A nanobody for a Streptomyces carrier domain

A phenylalanine sits on one of the target's helices, offering its aromatic ring next to a patch of valine, isoleucine and alanine. The target is a carrier domain-containing protein from Streptomyces, and the binder is a nanobody. All structures and outcomes here come from computer prediction, not measurement, and real binding may differ.

Target: MFNGAANEAFSDVDGISRVIGAEMGDILSRVPLTPDEDFAASGGDSLRAVDLINRLVDRWHPVEGDAAERLRAALVTAVFDQATPGHLAAVVVAESRPPAT

Starting nanobody: QVQLVESGGGLVQAGDSLRLSCAASGRAGMFFGMGWFRQAPGKERERVASINLLYSSTDYADSVKGRFTISRDNAKRTLYLQMNTLKPEDTAVYYCAAGPVDDFDYWGQGTQVTVSS

Backbone model:
């Protein structure tokens, strides 16, 4: 196990991945998806994917605004490309950082 | 890897109804934008109707409002276009299209609809 700072970094991504996998499982009426299991390949469709995206935006950016819309757009792109808990977790982490302007 | 297959076209008389279907295969469950387009001989392709699943919105060309209804059956992964009160001006090849949102990257082969007087 890593120390506190390293554990916090792993916990953020790993923890987010587990939350997303659980949300996916709930939507699909099954056990949580692992970080590598694809939502579409596990029986997800576009309507269920909209439900997923809304749940994730509500969880990490519950106040409407630019940050919520950026996360939503990034999740739409990510789900279209590869809808795994691991991939979406990386998107959530990336969109939680302030812009480098 | 994504295929869109239209069906339901044919020859009908003015005033008739027709329902077009578009079956999607492959990764079709992940599209948030879907629509029907048509192209009549000598004309540019135009949007007939579209759905945005992300915002639960639909849009129709003015020429078909009140006569055509776009819908989707998520369980069957099928997009429909119900066409009522058909007119000779509706004669065209009808295309199903899909994409992430408003960018329609995938297109079917088209199905001919011919409306005679």
């Amino acid at each position: 196990m890593f120390n506190g700072a390293a554990n916090e970094a792993f916990s953020d991504v790993d923890g987010i991945s587990r939350v997303i996998g659980a949300e996916m499982g709930d939507i699909l009426s099954r056990v949580p998806l692992t970080p590598d299991e694809d939502f579409a390949a596990s029986g997800g469709d576009s309507l269920r994917a909209v439900d997923l995206i809304n749940r994730l935006v509500d969880r990490w950016h519950p106040v409407e605004g630019d940050a919520a819309e950026r996360l939503r757009a990034a999740l739409v792109t990510a789900v279209f490309d590869q809808a795994t808990p691991g991939h979406l977790a990386a998107v959530v982490v990336a969109e939680s950082r302030p812009p480098a302007t | 890897q994504v295929q869109l297959v239209e069906s339901g076209g044919g020859l009908v008389q003015a005033g008739d109804s027709l329902r077009l279907s578009c079956a999607a295969s492959g990764r079709a469950g992940m599209f948030f934008g879907m629509g029907w387009f048509r192209q009549a001989p000598g004309k540019e392709r135009e949007r007939v109707a579209s759905i945005n699943l992300l915002y639960s919105s639909t849009d129709y060309a003015d020429s078909v409002k009140g006569r055509f209804t776009i819908s989707r059956d998520n369980a069957k992964r099928t997009l429909y276009l119900q066409m009522n009160t058909l007119k000779p001006e509706d004669t065209a090849v009808y295309y199903c299209a899909a994409g992430p949102v408003d960018d329609f990257d995938y297109w079917g082969q088209g199905t001919q609809v011919t409306v005679s007087s």

That phenylalanine is target F80, and the nanobody meets it with two of its binding loops, CDR1 and CDR3. Numbering is sequential along each chain, with no antibody scheme. Every mutation is in the nanobody, and each mutant is compared with its parent, the best design so far.

1. What happens with L to M at position 54, in CDR2, where leucine rests on target V76? Prediction: binding is improved, and this mutant becomes the parent. Methionine keeps V76 and also reaches target V50, I53 and R72, while nanobody Y55 gains a hydrogen bond to target E69. The longer, flexible side chain probably covers more of this mostly hydrophobic surface.

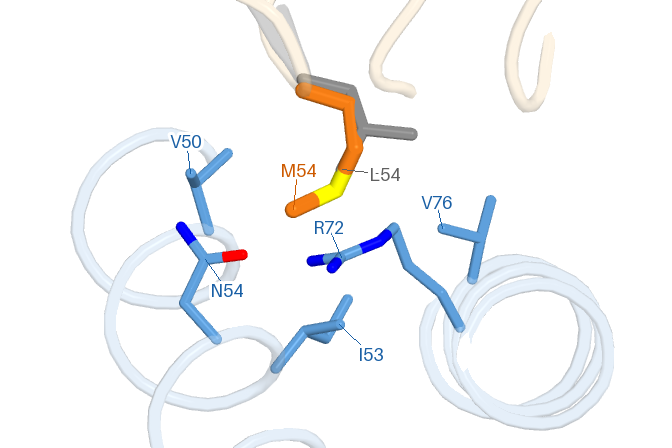
L to M at position 54 near target V50, I53, R72 and V76, with the old side chain gray, the new one orange and the target blue. Only one of the repeated predictions is pictured each time, with dashes for its possible hydrogen bonds; a bond that most other predictions lack is treated as absent in the text.

2. How about F to L at 31, L to W at 53, M to L at 54 and P to L at 100? Nanobody F31 and P100 lie against target F80, L53 grazes target S46 and V50, and M54 has its new contacts. Prediction: binding is essentially unchanged, and the parent stays. Position 54 retreats to target V76, L100 touches both V76 and F80, and nanobody R27 forms a salt bridge with target D38. Gains and losses may cancel.

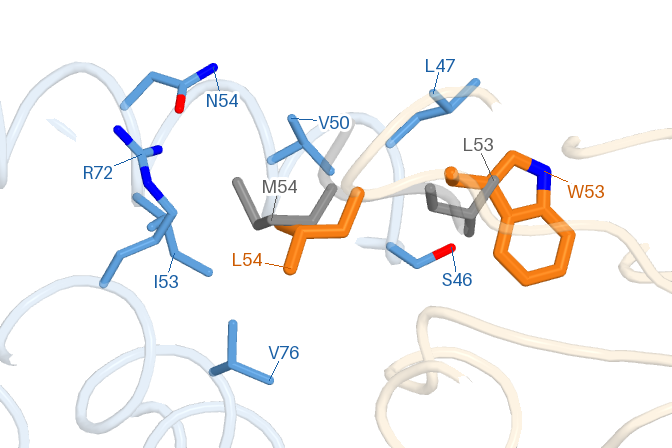
M to L at 54 and L to W at 53, with target S46, L47, V50 and V76.

3. What about M to P at 30, L to Y at 53, Y to E at 55 and P to F at 100? M30, in CDR1, nestles among target F39, A40, G44, D45 and V79. Y55 contacts target E69 and R72, while L53 and P100 sit as before. Prediction: a large loss, with no reliable pose. Proline could distort CDR1 and glutamate could repel target E69, but neither is tested alone here.

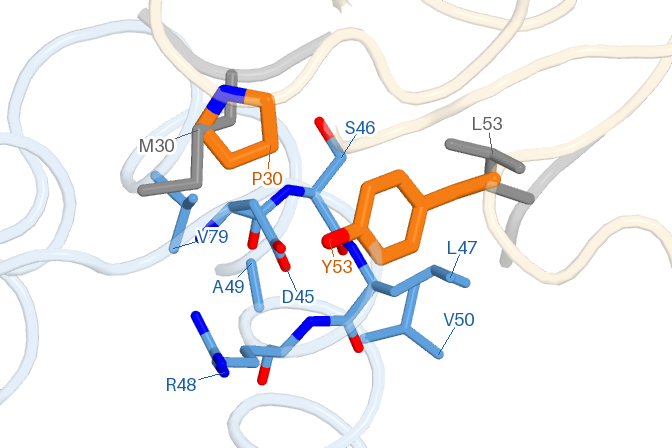
M to P at 30 and L to Y at 53, laid onto the parent's pose near target D45, S46, V50 and V79.

4. What does G to I at position 99 do, given that this CDR3 glycine only brushes target F80? Prediction: it is expected to hurt. Isoleucine finds no lasting contact, and nanobody M30 loses target F39, G44 and V79, despite new contacts elsewhere. A branched residue may reshape the loop and shift the docking.

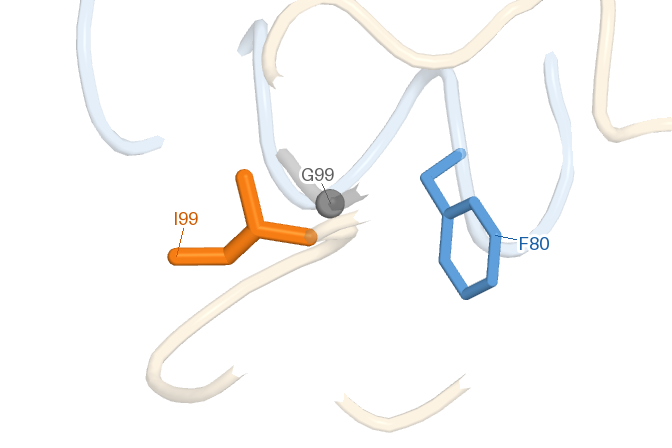
G to I at 99, beside target F80.

5. How does M to E at position 30 fare, in the niche between target A40, D45 and V79? Prediction: the mutant is far less likely to bind, by the model, which cannot place it with confidence. Glutamate would bring a negative charge into a partly hydrophobic spot beside target D45, probably a poor trade for methionine.

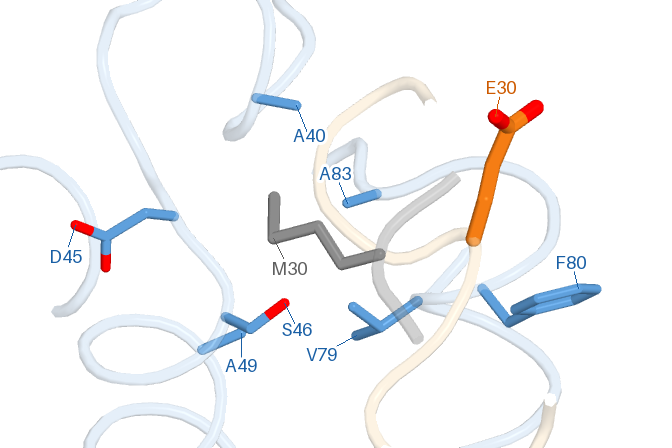
M to E at 30, laid onto the parent's pose near target A40, D45 and V79.

6. And M to W at position 54, where methionine spans target V50, I53, R72 and V76? Prediction: binding is sharply reduced, and no dependable pose emerges. Tryptophan is hydrophobic too, but its rigid rings are probably too bulky for a space that accepts methionine or leucine.

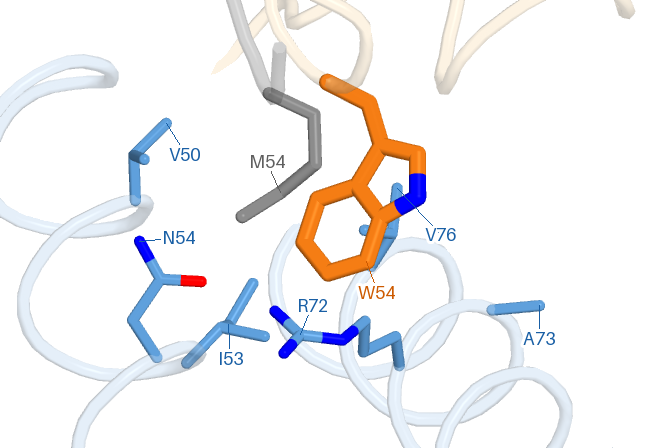
M to W at 54, with target V50, I53, R72 and V76.

7. What if that same methionine is replaced another way, M to K at position 54? Prediction: a large loss, again without a convincing complex. Lysine is similarly long and flexible, but its positive charge would lie near hydrophobic side chains and target R72. Shape alone seems insufficient.

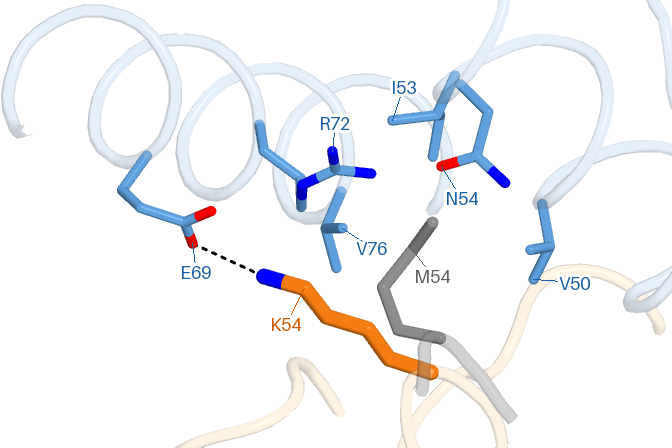
M to K at 54, with target V50, I53, E69, R72 and V76.

8. What comes of F to L at 31, L to I at 53, Y to V at 55 and V to A at 101? F31 touches target F80 and bonds through its backbone to S46, and Y55 bonds to target E69. L53 skims target S46 and V50, and V101 skims target V76. Prediction: about level, so the parent is kept. I53 of the nanobody settles against target S46, L47 and V50, while positions 55 and 101 lose touch. The bond to target E69 looks dispensable in this combination.

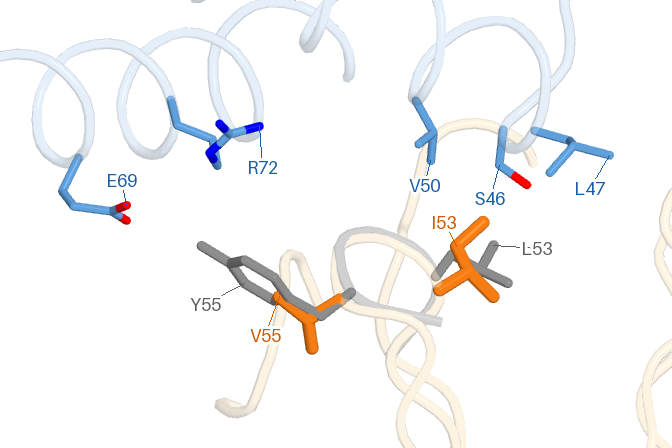
L to I at 53 and Y to V at 55, with target S46, L47, V50, E69 and R72.

9. Suppose we combine G to F at 29, F to L at 31, M to L at 54 and P to L at 100? G29 grazes target F80, F31 and P100 lean on it, and M54 covers the patch around target V76. Prediction: no real change, and no new parent. Position 29 hydrogen-bonds to target S46 through its backbone, and L100 reaches target V76, T77 and F80. These gains may offset L54 giving up target V50 and I53.

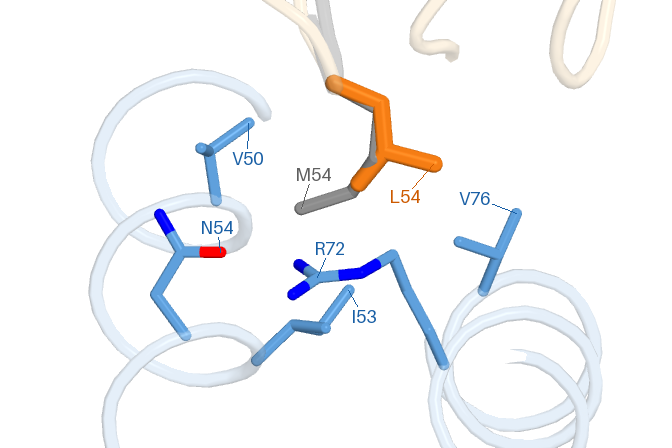
M to L at 54, with target V50, I53, R72 and V76.

10. What follows from F to W at 31, F to I at 32, M to L at 54 and Y to Q at 55? F32, in CDR1, fits among target S46, A49, V50, I53, V76 and V79. F31 meets target F80, and M54 and Y55 both touch target R72. Prediction: binding is reduced. W31 keeps the old contacts, but I32 holds only target V50 and V76, and Q55 makes no stable contact. Underfilling at position 32 is a plausible cause, though it is not isolated.

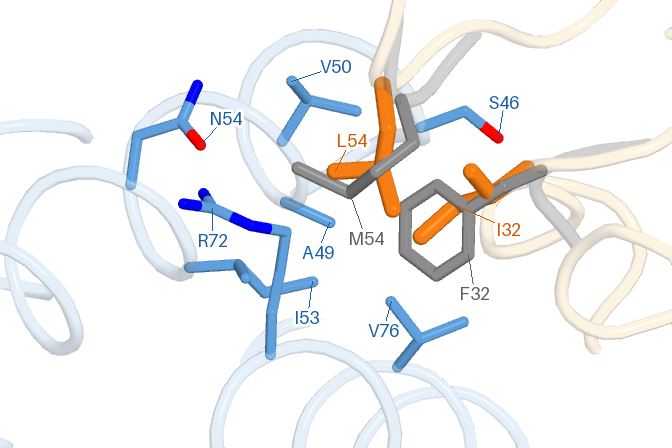
F to I at 32 and M to L at 54, with target A49, V50, I53 and V76.

11. How about M to S at 30, F to Y at 31, Y to R at 55 and V to F at 101? The old residues touch, respectively, the target's A40 niche, F80, E69 and, lightly, V76. Prediction: this set is expected to hurt badly, leaving the pose unresolved. Losing methionine's packing is one suspect, but the other mutations may contribute.

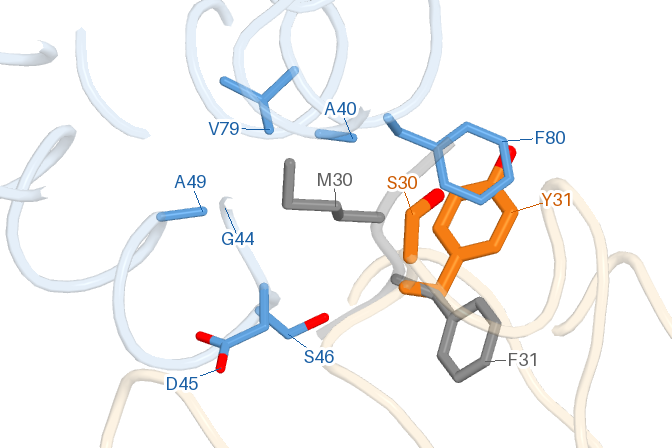
M to S at 30 and F to Y at 31, laid onto the parent's pose near target A40, D45, V79 and F80.

12. What does one hydroxyl do, with F to Y at position 32, where the ring sits between target A49, V50, I53, V76 and V79? Prediction: a large loss, with no trustworthy docking. This hydrophobic pocket probably offers the hydroxyl neither room nor a hydrogen-bond partner.

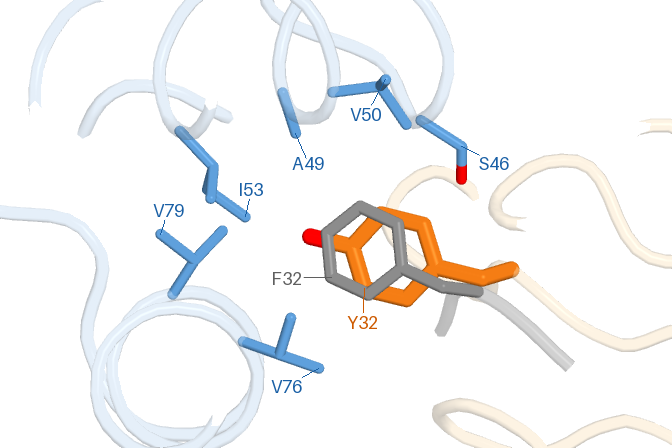
F to Y at 32, with target A49, V50, I53, V76 and V79.

13. What about R to K at 27, F to L at 31, Y to L at 55 and Y to W at 106? R27, in CDR1, has no persistent contact. F31 and CDR3's Y106 touch target F80, and Y55 bonds to target E69. Prediction: a gain, and all four mutations pass into the new parent. K27 lies along target F80 and bonds to the backbone of D81. Nanobody L31, W106 and V2 also touch F80, G29 forms a backbone bond with target S46, and L55 makes no steady contact. Enclosing the ring may explain the gain, but no single mutation can be credited.

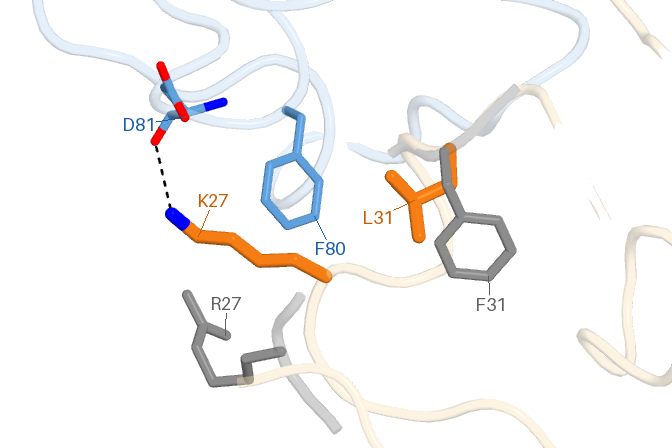
F to L at 31 and R to K at 27, with target F80 and D81.

14. What does M to S at position 30 do alone, now that methionine touches target A40, D45, A49, V79 and F80? Prediction: binding is greatly reduced, and the model settles on no pose. Serine is small and uncharged, so charge is unlikely to be the whole story at this position. The niche seems to need filling with a hydrophobic side chain.

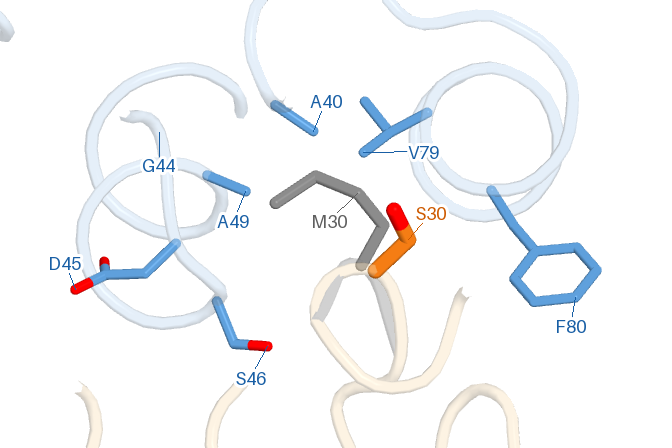
M to S at 30, with target A40, D45, A49, V79 and F80.

15. How do K to R at 27, G to F at 29, L to F at 31 and M to L at 54 fare together? K27 and L31 flank target F80, G29 bonds to target S46, and M54 spans target V50 to V76. Prediction: far less likely to bind, by the model, with no clear pose. Each of these residues was accommodated in an earlier design, so the contacts do not explain this. The combination may be what matters.

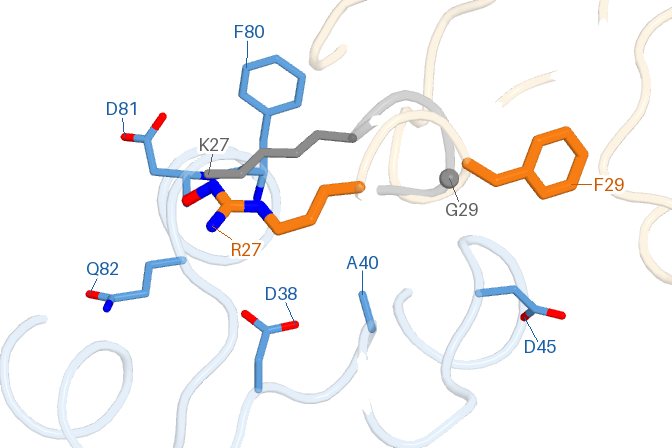
K to R at 27 and G to F at 29, with target D38, D45, F80 and D81.

16. And K to W at 27, L to K at 31, F to Y at 32 and L to T at 53? K27 and L31 touch target F80, F32 fills its pocket, and L53 brushes target S46, L47 and V50. Prediction: a large loss, and the placement is uncertain. Tyrosine at 32 was very costly alone and may be enough to account for it.

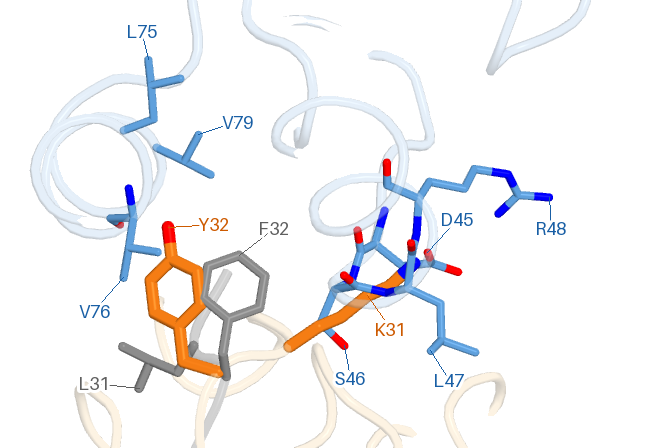
F to Y at 32 and L to K at 31, laid onto the parent's pose near target S46, V76 and V79.

17. What happens with P to L at position 100 alone, where proline now just grazes target V76? Prediction: it is expected to help, and the mutant becomes the parent. Leucine sits against both target V76 and F80, probably extending the hydrophobic contact. The same mutation appeared in mutants 2 and 9, where its companions may have masked a benefit.

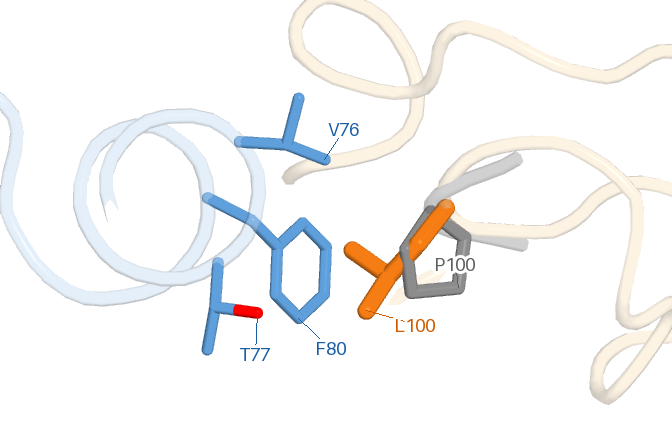
P to L at 100, with target V76, T77 and F80.

18. What about L to A at position 53, where leucine now rests on target L47? Prediction: a large loss, so the parent stands. Alanine gives up L47 and only skims target V50. Bulk seems useful here, consistent with isoleucine and tryptophan being tolerated in earlier combinations, though the drop is large for so small a contact.

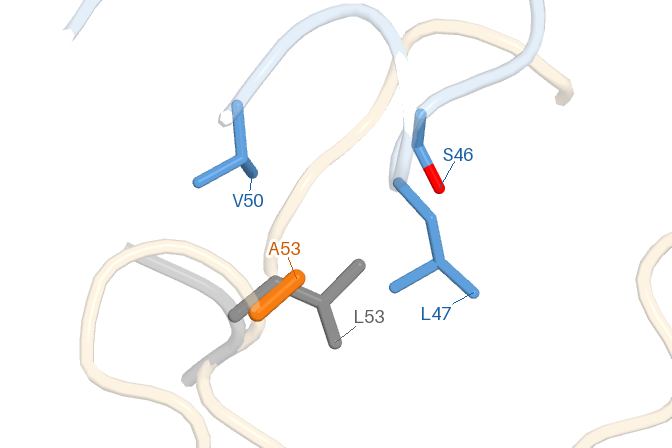
L to A at 53, with target S46, L47 and V50.

The best design is mutant 17, with a confidently modelled interface and a large predicted gain over the start. It carries K27, L31, M54, L55, L100 and W106.

Final nanobody: QVQLVESGGGLVQAGDSLRLSCAASGKAGMLFGMGWFRQAPGKERERVASINLMLSSTDYADSVKGRFTISRDNAKRTLYLQMNTLKPEDTAVYYCAAGLVDDFDWWGQGTQVTVSS

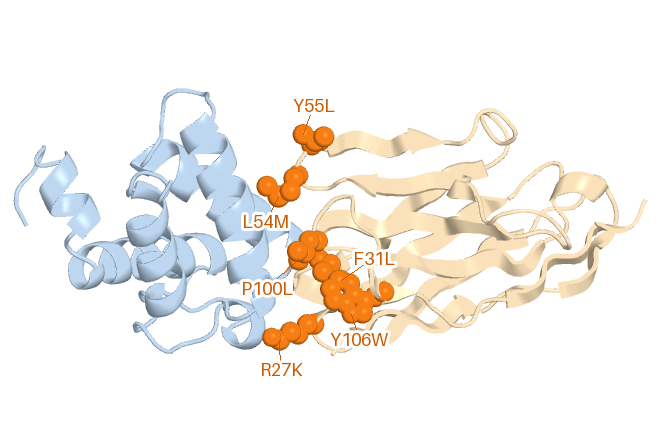
The final complex, with the target pale blue, the nanobody pale orange and side chains that differ from the start as orange spheres.

So what does this target want? The predictions favor well-fitted hydrophobic side chains: methionine at nanobody position 30 for the niche by target A40 and V79, phenylalanine at 32 for the pocket by target A49, I53 and V76, and methionine at 54 across target V50, I53 and V76. They also favor a sizeable hydrophobic residue at 53 and leucine at 100. In the best model, nanobody V2, K27, L31 and W106 help surround target F80, and hydrogen bonds to target S46 and the backbone of F80 and D81 edge the interface. Position 55 appears more forgiving.

The predictions argue against glutamate or serine at 30, tyrosine at 32, alanine at 53, tryptophan or lysine at 54, and isoleucine in place of the glycine at 99.